# A minibinder for bacterial shikimate kinase

The binder covers a surface of bacterial shikimate kinase where glycine-containing loops lie among helices, and nonpolar side chains mix with charged ones. All structures and effects described here are computed, and none comes from a binding experiment.

Target sequence: MTVYQLTEHIFLIGFMGVGKTSTARNLSRQLGVREYDTDRLIVQQQEREISAIFAQQGEEAFRQMETDLLDELKSYSPSIIACGGGMVLREENVRKMKEQGKILLLLAAPETIYEHVKDSTNRPLLAGRMNVGAIAELMGEREPRYQAAADLKVETDGMIPREVAEKVIGILRENGSVTVS

Starting binder, 68 residues in three helices: METEEERRERRRRRADMMLDLADSVEDQIGNPGDRERFLRMLELAAEVASGGDSESLYAEFLRVLNER

Here is the predicted structure of the unmutated complex.
């Protein structure tokens, strides 16, 4: 039986729908380490849904909670951390994340995202409301920030979550974030 | 008095916030109805970014988000 050790945090980032949560769970199971989700941790700590935090305290307060969480994570054992989509948009957060581990970007082709949206509707009018150009603009504003923040990148197209996790483990072993005892 | 550039930035910030809220519930989606709700949230964020009625669209977004 292979025993893995994670030597640092691995922060998963990527556009919504790329499979951050399923990949994190698969990595946790295969590596025998804890996994966390930054949005869930904040909800648990604040005892309020994120939408309520935004409504009651505003977006900047939530962004500061994300930054403060990164300080708290320094005391955690090396873990898999699935990050909210806005986490790497603040330069301070990127610095704090890199002090504690590696940022791993999960990539999917725009076609994969589009097929995800298209397959989910039985309403042609909804497809017309979902302007592909507007979605691409939202993704495009974030993509350079994701790419700039990432230490490691993994293309996920055509792979199931178990296969993505296996590929990630291989990369992490090569870079020293995962060792075999 | 809000300039045109400030209005565009406000719309952009609102759409980014909506995307982050949608992302925050992605890990809770386990059935087809939840997936449809998730995609509707993305659609509303895109409409805000495109210059739609930000307050009305955000109110609908919050309704969809809280409809578990």
């Amino acid at each position: 039986m292979t025993v893995y050790q994670l030597t640092e945090h691995i922060f998963l980032i990527g556009f919504m729908g790329v499979g951050k949560t399923s990949t994190a769970r698969n990595l946790s199971r295969q590596l025998g380490v804890r996994e966390y989700d930054t949005d869930r941790l904040i909800v648990q700590q604040q005892e309020r849904e994120i939408s309520a935090i935004f409504a009651q305290q505003g977006e900047e307060a939530f962004r500061q909670m994300e930054t403060d969480l990164l300080d708290e994570l320094k005391s955690y054992s090396p873990s898999i951390i699935a990050c909210g989509g806005g986490m790497v948009l603040r330069e301070e957060n990127v610095r704090k994340m890199k002090e504690q581990g590696k940022i791993l970007l999960l990539l999917a082709a725009p076609e994969t995202i589009y097929e995800h949206v298209k397959d989910s509707t039985n309403r042609p009018l909804l497809a017309g409301r979902m302007n592909v150009g507007a979605i691409a603009e939202l993704m495009g504003e974030r993509e350079p920030r994701y790419q700039a923040a990432a230490d490691l990148k993994v293309e996920t197209d055509g792979m199931i979550p178990r296969e993505v996790a296996e590929k990630v483990i291989g990369i992490l072993r090569e870079n020293g974030s995962v060792t075999v005892s | 008095m809000e300039t045109e550039e400030e209005r565009r930035e406000r719309r952009r910030r609102r759409a980014d916030m909506m995307l982050d809220l949608a992302d925050s519930v992605e890990d809770q989606i386990g059935n087809p109805g939840d997936r449809e709700r998730f995609l509707r949230m993305l659609e509303l964020a895109a409409e805000v970014a495109s210059g739609g009625d930000s307050e009305s669209l955000y109110a609908e977004f919050l309704r969809v988000l809280n409809e578990r």

Mutated residues belong to the binder, and their contact partners to the target. Each design is compared with its parent, the best design so far, and its mutations carry forward only where stated.

## The first helix and its flanks

What follows from alanine in place of Arg12 and Asp27, and isoleucine in place of Asp23? Arg12 touches target Glu141, while Asp23 and Asp27 form salt bridges with Lys20 and Arg40, respectively.

Prediction: Computed binding goes down. No reliable pose emerges, but losing both salt bridges is a plausible cause.

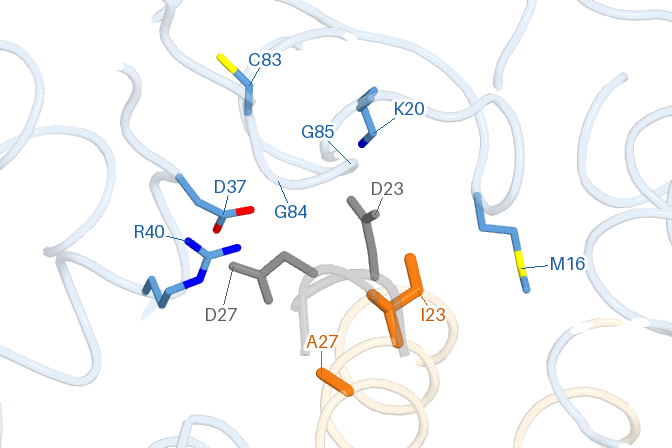
Isoleucine in place of Asp23 and alanine in place of Asp27, with old side chains gray, new ones orange, and target residues, including Lys20 and Arg40, blue. These views use one predicted model apiece and draw its polar contacts as dashes; only those that persist from model to model count as bonds in the text.

How does the binder fare with tyrosine in place of Leu21, leucine in place of Glu36 and glutamate in place of Tyr58? Leu21 rests on target Ile50, Ser51 and Phe54, Glu36 pairs with Arg123, and Tyr58 grazes Phe54.

Prediction: The calculation disfavors this design. Its placement is uncertain, though tyrosine may be too bulky for position 21.

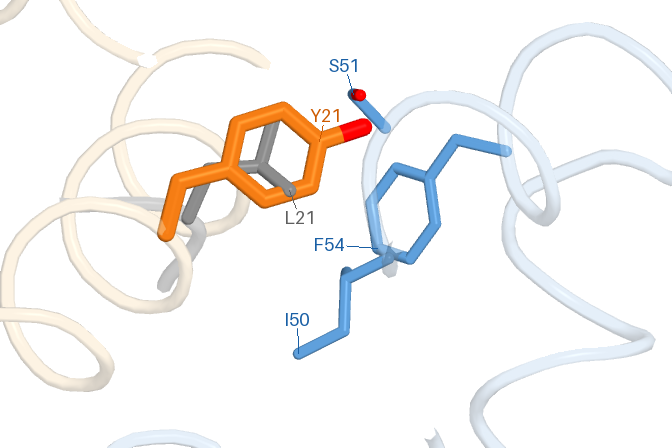
Tyrosine in place of Leu21, beside target Ile50, Ser51 and Phe54.

What about threonine in place of Asp16, glutamate in place of Asp27 and valine in place of Ala49? The aspartates pair with target Arg142 and Arg40, respectively, and Ala49 brushes Leu138.

Prediction: Computed binding is about the same. Without a dependable pose, the contacts cannot say why.

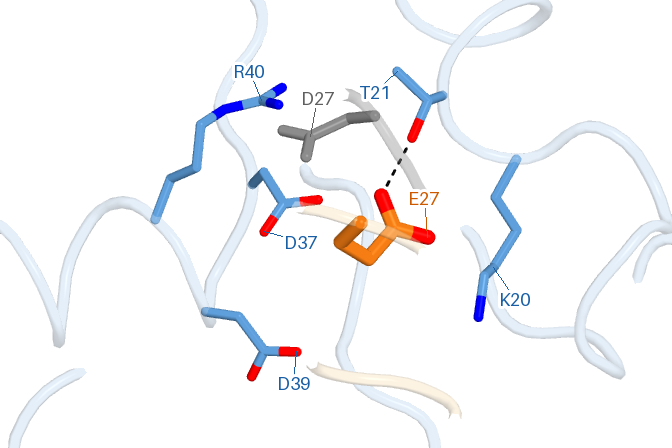
Glutamate in place of Asp27, near target Thr21, Asp37 and Arg40.

What happens with tyrosine in place of Arg13 and Arg35, and phenylalanine in place of Arg68? Arg35 lies against target Ser120, while Arg13 skims Glu59 and Arg68 skims Glu49.

Prediction: Little change is expected. The pose is unresolved, but these arginines may contribute little in this parent.

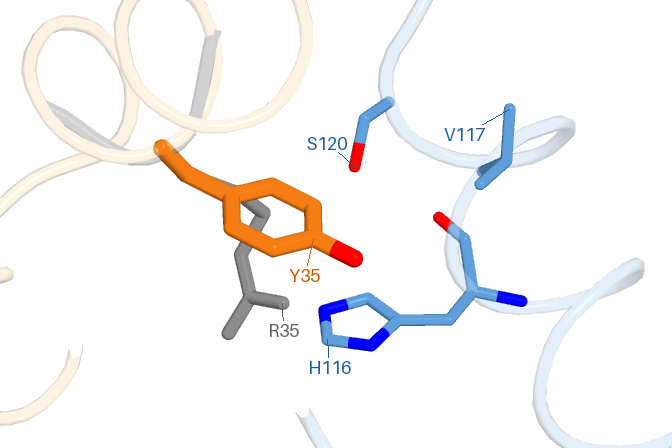
Tyrosine in place of Arg35, laid onto the parent's pose near target Val117 and Ser120.

What comes of alanine in place of Met17, tyrosine in place of Glu26 and valine in place of Ala49? Met17 touches target Phe54 and Glu59, Glu26 hydrogen-bonds to the Gly17 backbone, and Ala49 just reaches Leu138.

Prediction: Computed binding goes up sharply, and this design becomes the parent. Tyr26 lies against target Gly17 and Val117, Val49 meets Glu137 and Glu141, and Ala17 still touches Glu59. The new packing may outweigh the loss of binder Asp27's salt bridge, though no single mutation can take the credit.

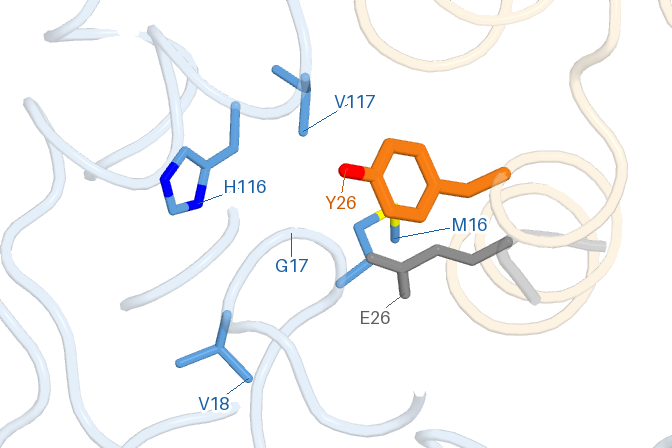
Tyrosine in place of Glu26, with target Gly17 and Val117.

What is the effect of serine in place of Arg11, glutamate in place of Ala17 and phenylalanine in place of Leu21? Arg11 pairs with target Glu141, Ala17 touches Glu59, and Leu21 spans Ile50, Ser51 and Phe54.

Prediction: These mutations are expected to hurt badly. Ser11 loses the salt bridge, Glu17 faces the like-charged Glu59, and Phe21 keeps only Phe54. Repulsion and poorer fit may both contribute.

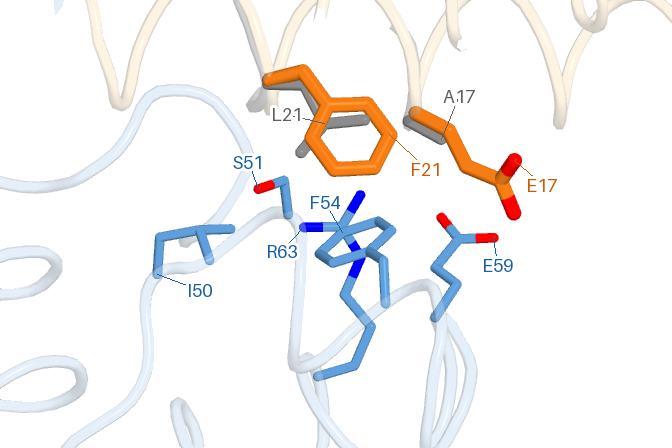
Phenylalanine in place of Leu21 and glutamate in place of Ala17, near target Phe54 and Glu59.

## Around target Leu138 and Met16

How does the calculation treat glutamate in place of Arg8, valine in place of Ala46 and arginine in place of Ser50? Arg8 has no regular partner. On the second helix, Ala46 touches target Leu138 and Ser50 hydrogen-bonds to Arg129.

Prediction: The design is favored, and all three mutations carry forward. Val46 covers target Ala134 as well as Leu138, and Arg50 forms a salt bridge with Glu137. Since Glu8 makes no lasting contact, the gain probably comes from the second helix.

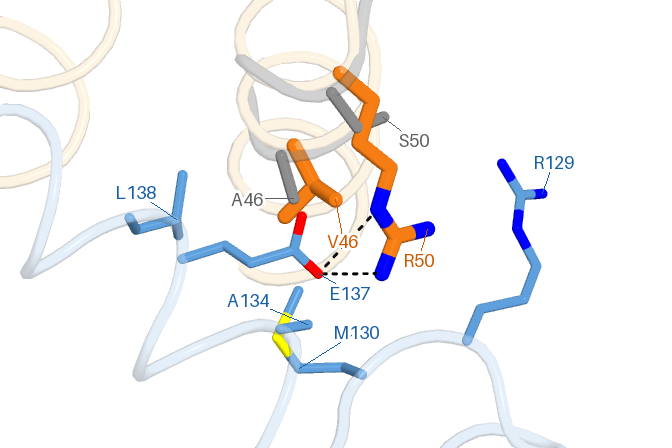
Valine in place of Ala46 and arginine in place of Ser50, with target Ala134, Glu137 and Leu138.

What results from asparagine in place of Leu19 and serine in place of Asp23 and Tyr26? Leu19 nestles among target Phe15, Leu138, Glu141 and Arg142. Asp23 touches Met16 and pairs with Lys20, and Tyr26 contacts Gly17, Val117 and Ser120.

Prediction: Computed binding goes down steeply. Asn19 keeps only Arg142, Ser23 loses the salt bridge, and Ser26 merely grazes Met16. These polar replacements probably cover the surface poorly.

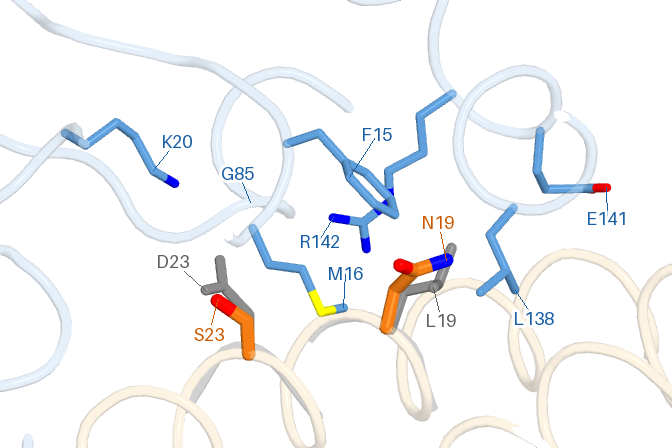
Asparagine in place of Leu19 and serine in place of Asp23, near target Phe15, Lys20 and Leu138.

What about lysine in place of Asp20 and Tyr26, glutamine in place of Leu65 and leucine in place of Asn66? Asp20 bridges target Arg63 and Arg142, Tyr26 contacts Gly17, Val117 and Ser120, Leu65 touches Ser51, and Asn66 lacks a steady partner.

Prediction: The calculation strongly disfavors them. Lys20 of the binder pairs with target Asp39 and Glu66 but sits near the positive Arg63, and Lys26 touches only Met16. The new salt bridges apparently cannot repay the lost arginine pairing and aromatic packing.

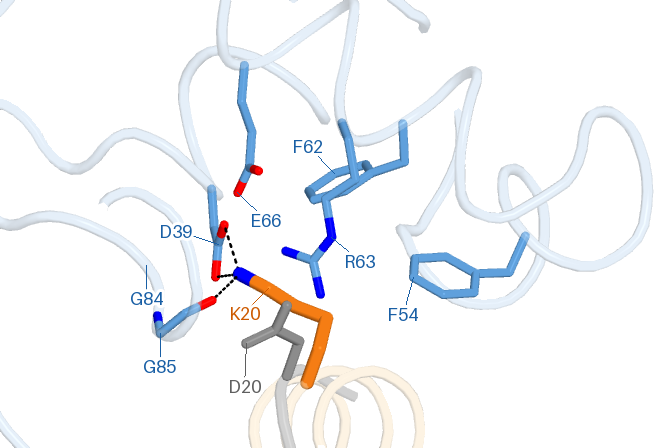
Lysine in place of Asp20, among target Asp39, Arg63 and Glu66.

What follows from glutamine in place of Ala15, lysine in place of Ala17, leucine in place of Asp23 and valine in place of Phe38? Ala15 touches target Glu141, Ala17 meets Phe54 and Glu59, Asp23 pairs with Lys20, and Phe38 covers Met16, Val117 and Thr121.

Prediction: Computed binding goes far down. The binder shifts, and although Gln15 hydrogen-bonds to Glu141 and Leu23 reaches Phe15, Lys17 leaves Phe54 and Val38 loses steady contact. Removing the ring and the salt bridge to target Lys20 likely costs more than is gained.

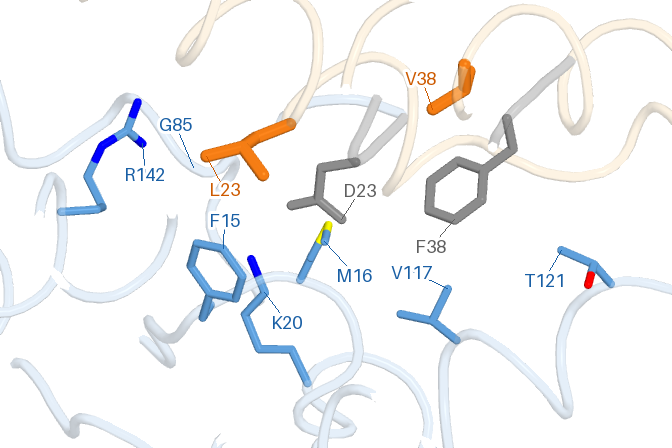
Leucine in place of Asp23 and valine in place of Phe38, with target Met16, Lys20 and Val117.

## Along the second helix

How does the binder fare with serine in place of Asp27, lysine in place of Arg35 and proline in place of Val49? Asp27 sits near target Asp37, Arg35 touches Thr121 and hydrogen-bonds to the Ser120 backbone, and Val49 meets Glu137 and Glu141.

Prediction: The combination is expected to hurt. Ser27 has no stable partner, Lys35 loses the hydrogen bond, and Pro49 retains only Glu141. Proline may also distort the helix.

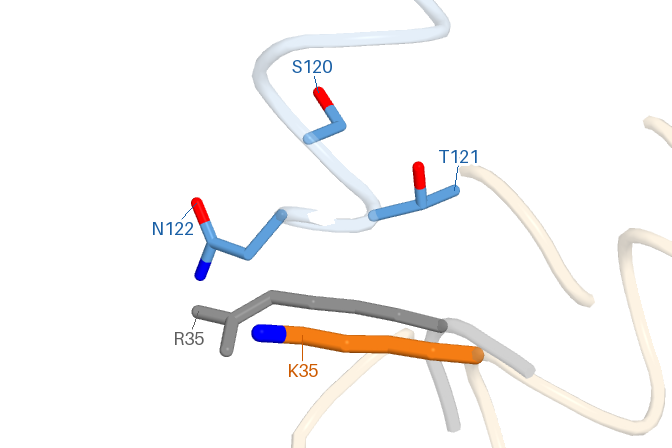
Lysine in place of Arg35, beside target Ser120 and Thr121.

What happens with isoleucine in place of Glu36 and Val49, and lysine in place of Glu43? Glu36 brushes target Arg123, Val49 meets Glu137 and Glu141, and Glu43 touches Leu126 and pairs with Arg129.

Prediction: Computed binding goes down. Ile36 makes no lasting contact, Lys43 only skims Met130, and Ile49 trades Glu137 for Leu138. A positive charge may be unwelcome near target Arg129, but the contacts leave the cause open.

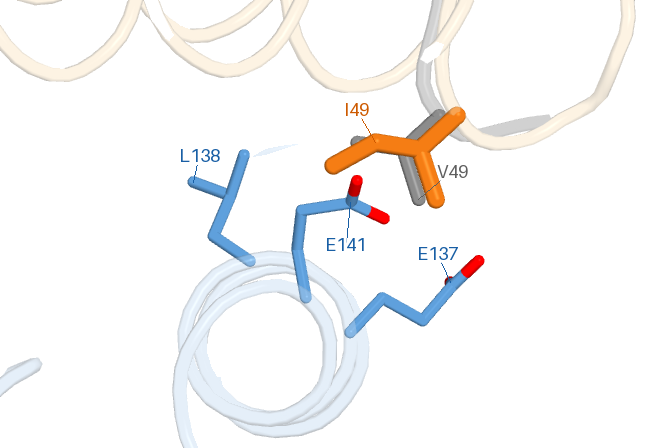
Isoleucine in place of Val49, with target Glu137, Leu138 and Glu141.

What comes of asparagine in place of Arg14, arginine in place of Glu36 and methionine in place of Arg50? Arg14 has no regular partner, Glu36 grazes target Arg123, and Arg50 pairs with Glu137.

Prediction: This design is heavily disfavored by the calculation. Its pose is unreliable, but methionine cannot form the salt bridge, and Arg36 might repel target Arg123.

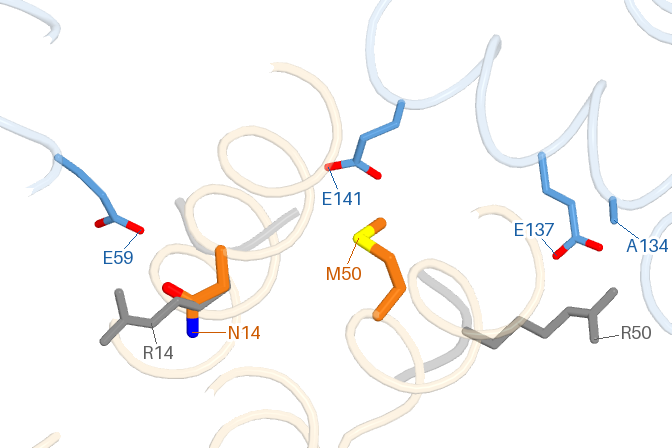
Methionine in place of Arg50 and asparagine in place of Arg14, laid onto the parent's pose with target Glu59 and Glu137.

## Around target Arg142 and Ser51

What is the effect of lysine in place of Asp16, methionine in place of Val46 and glutamate in place of Leu65? Asp16 bridges target Arg142 and Arg145, Val46 covers Ala134 and Leu138, and Leu65 touches Ser51.

Prediction: The mutations are expected to hurt greatly. No trustworthy pose results, though repulsion between Lys16 and the target's arginines is a reasonable suspect.

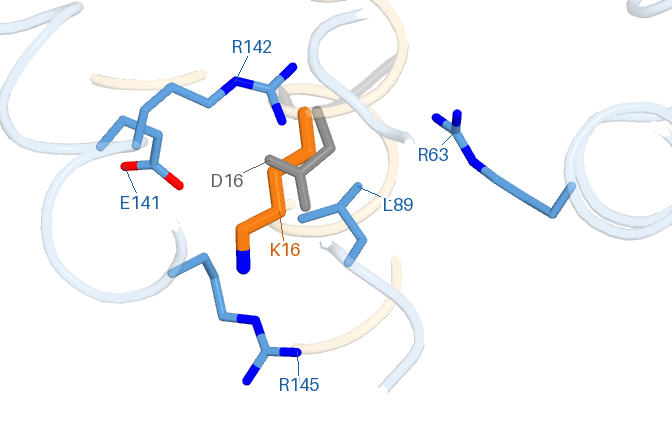
Lysine in place of Asp16, near target Arg142 and Arg145.

What results from isoleucine in place of Leu21 and alanine in place of Val25, Glu43 and Leu65? Leu21 spans target Ile50, Ser51 and Phe54, Val25 lacks a steady partner, Glu43 pairs with Arg129, and Leu65 touches Ser51.

Prediction: Computed binding goes up, making this the parent. Ile21 keeps Ser51 and Phe54, while the alanines make little or no contact, so Glu43's salt bridge appears dispensable. Binder Leu62 now touches target Ala55, and binder Asn66 hydrogen-bonds to the Ser51 backbone. Smaller side chains may let the third helix settle closer.

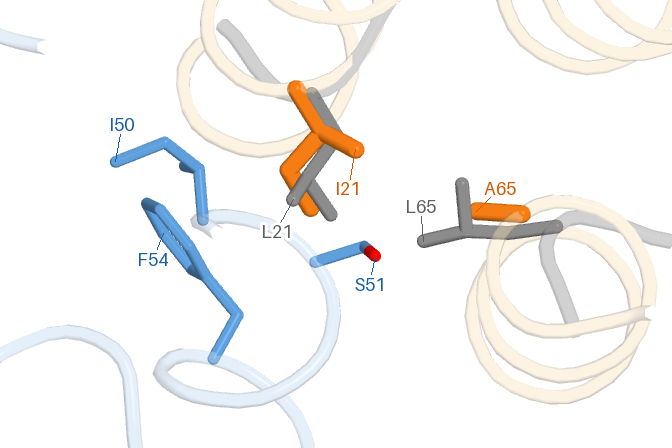
Isoleucine in place of Leu21 and alanine in place of Leu65, beside target Ser51 and Phe54.

What about phenylalanine in place of Leu19, tyrosine in place of Ala43 and proline in place of Ala65? Leu19 contacts target Phe15, Leu138 and Arg142, Ala43 skims Leu126 and Met130, and Ala65 grazes Ser51.

Prediction: Computed binding goes down sharply. Tyr43 hydrogen-bonds to Arg129 and Pro65 touches Ser51, but Phe19 trades Phe15 for Glu141, and binder Asn66 loses its hold on Ser51. The ring may fit poorly at 19, and proline may disturb the third helix.

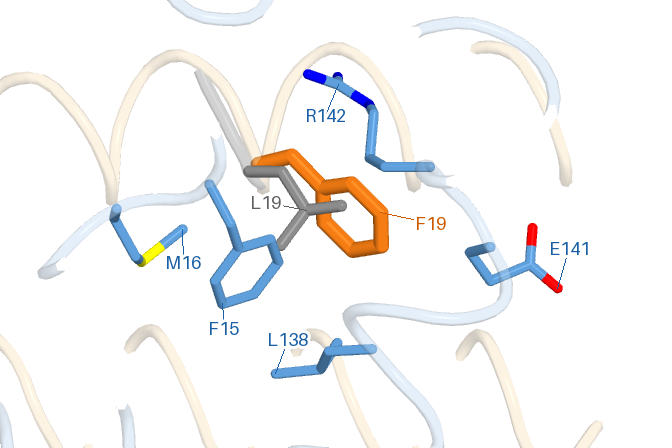
Phenylalanine in place of Leu19, among target Phe15, Leu138 and Arg142.

## The whole interface

The best design carries Glu8, Ala17, Ile21, Ala25, Tyr26, Ala43, Val46, Val49, Arg50 and Ala65, and its predicted binding is far better than the starting binder's.

Final sequence: METEEEREERRRRRADAMLDIADSAYDQIGNPGDRERFLRMLALAVEVVRGGDSESLYAEFLRVANER

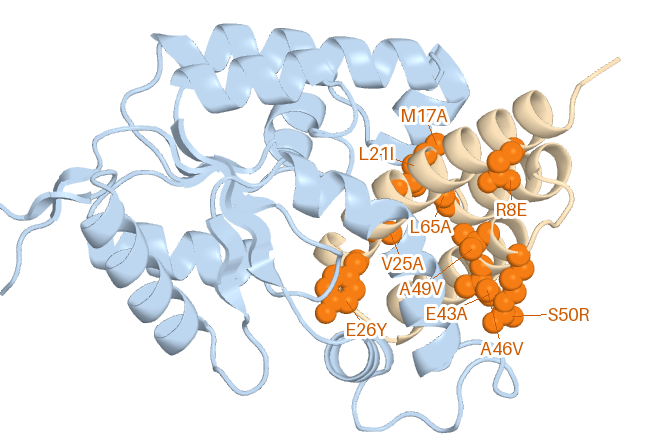
The final complex, with the target pale blue, the binder pale orange and side chains that differ from the start as orange spheres.

Because the mutations come in groups, the preference at each position is an inference. The predictions favor aspartates at binder positions 16, 20 and 23, facing target Arg145, Arg142, Arg63 and Lys20, and an arginine at 50 facing Glu137. For packing, they favor aliphatic side chains at 19 and 21, aromatic rings at 26 and 38 against target Val117, and valines at 46 and 49 along the helix bearing Leu138. Alanine suits 17, 43 and 65, with binder Asn66 hydrogen-bonding to target Ser51.

They disfavor designs that remove or reverse those key charges, put an acid at 17 beside target Glu59, place aromatic rings at 19 or 21, strip the rings from 26 or 38, or introduce proline into the helices.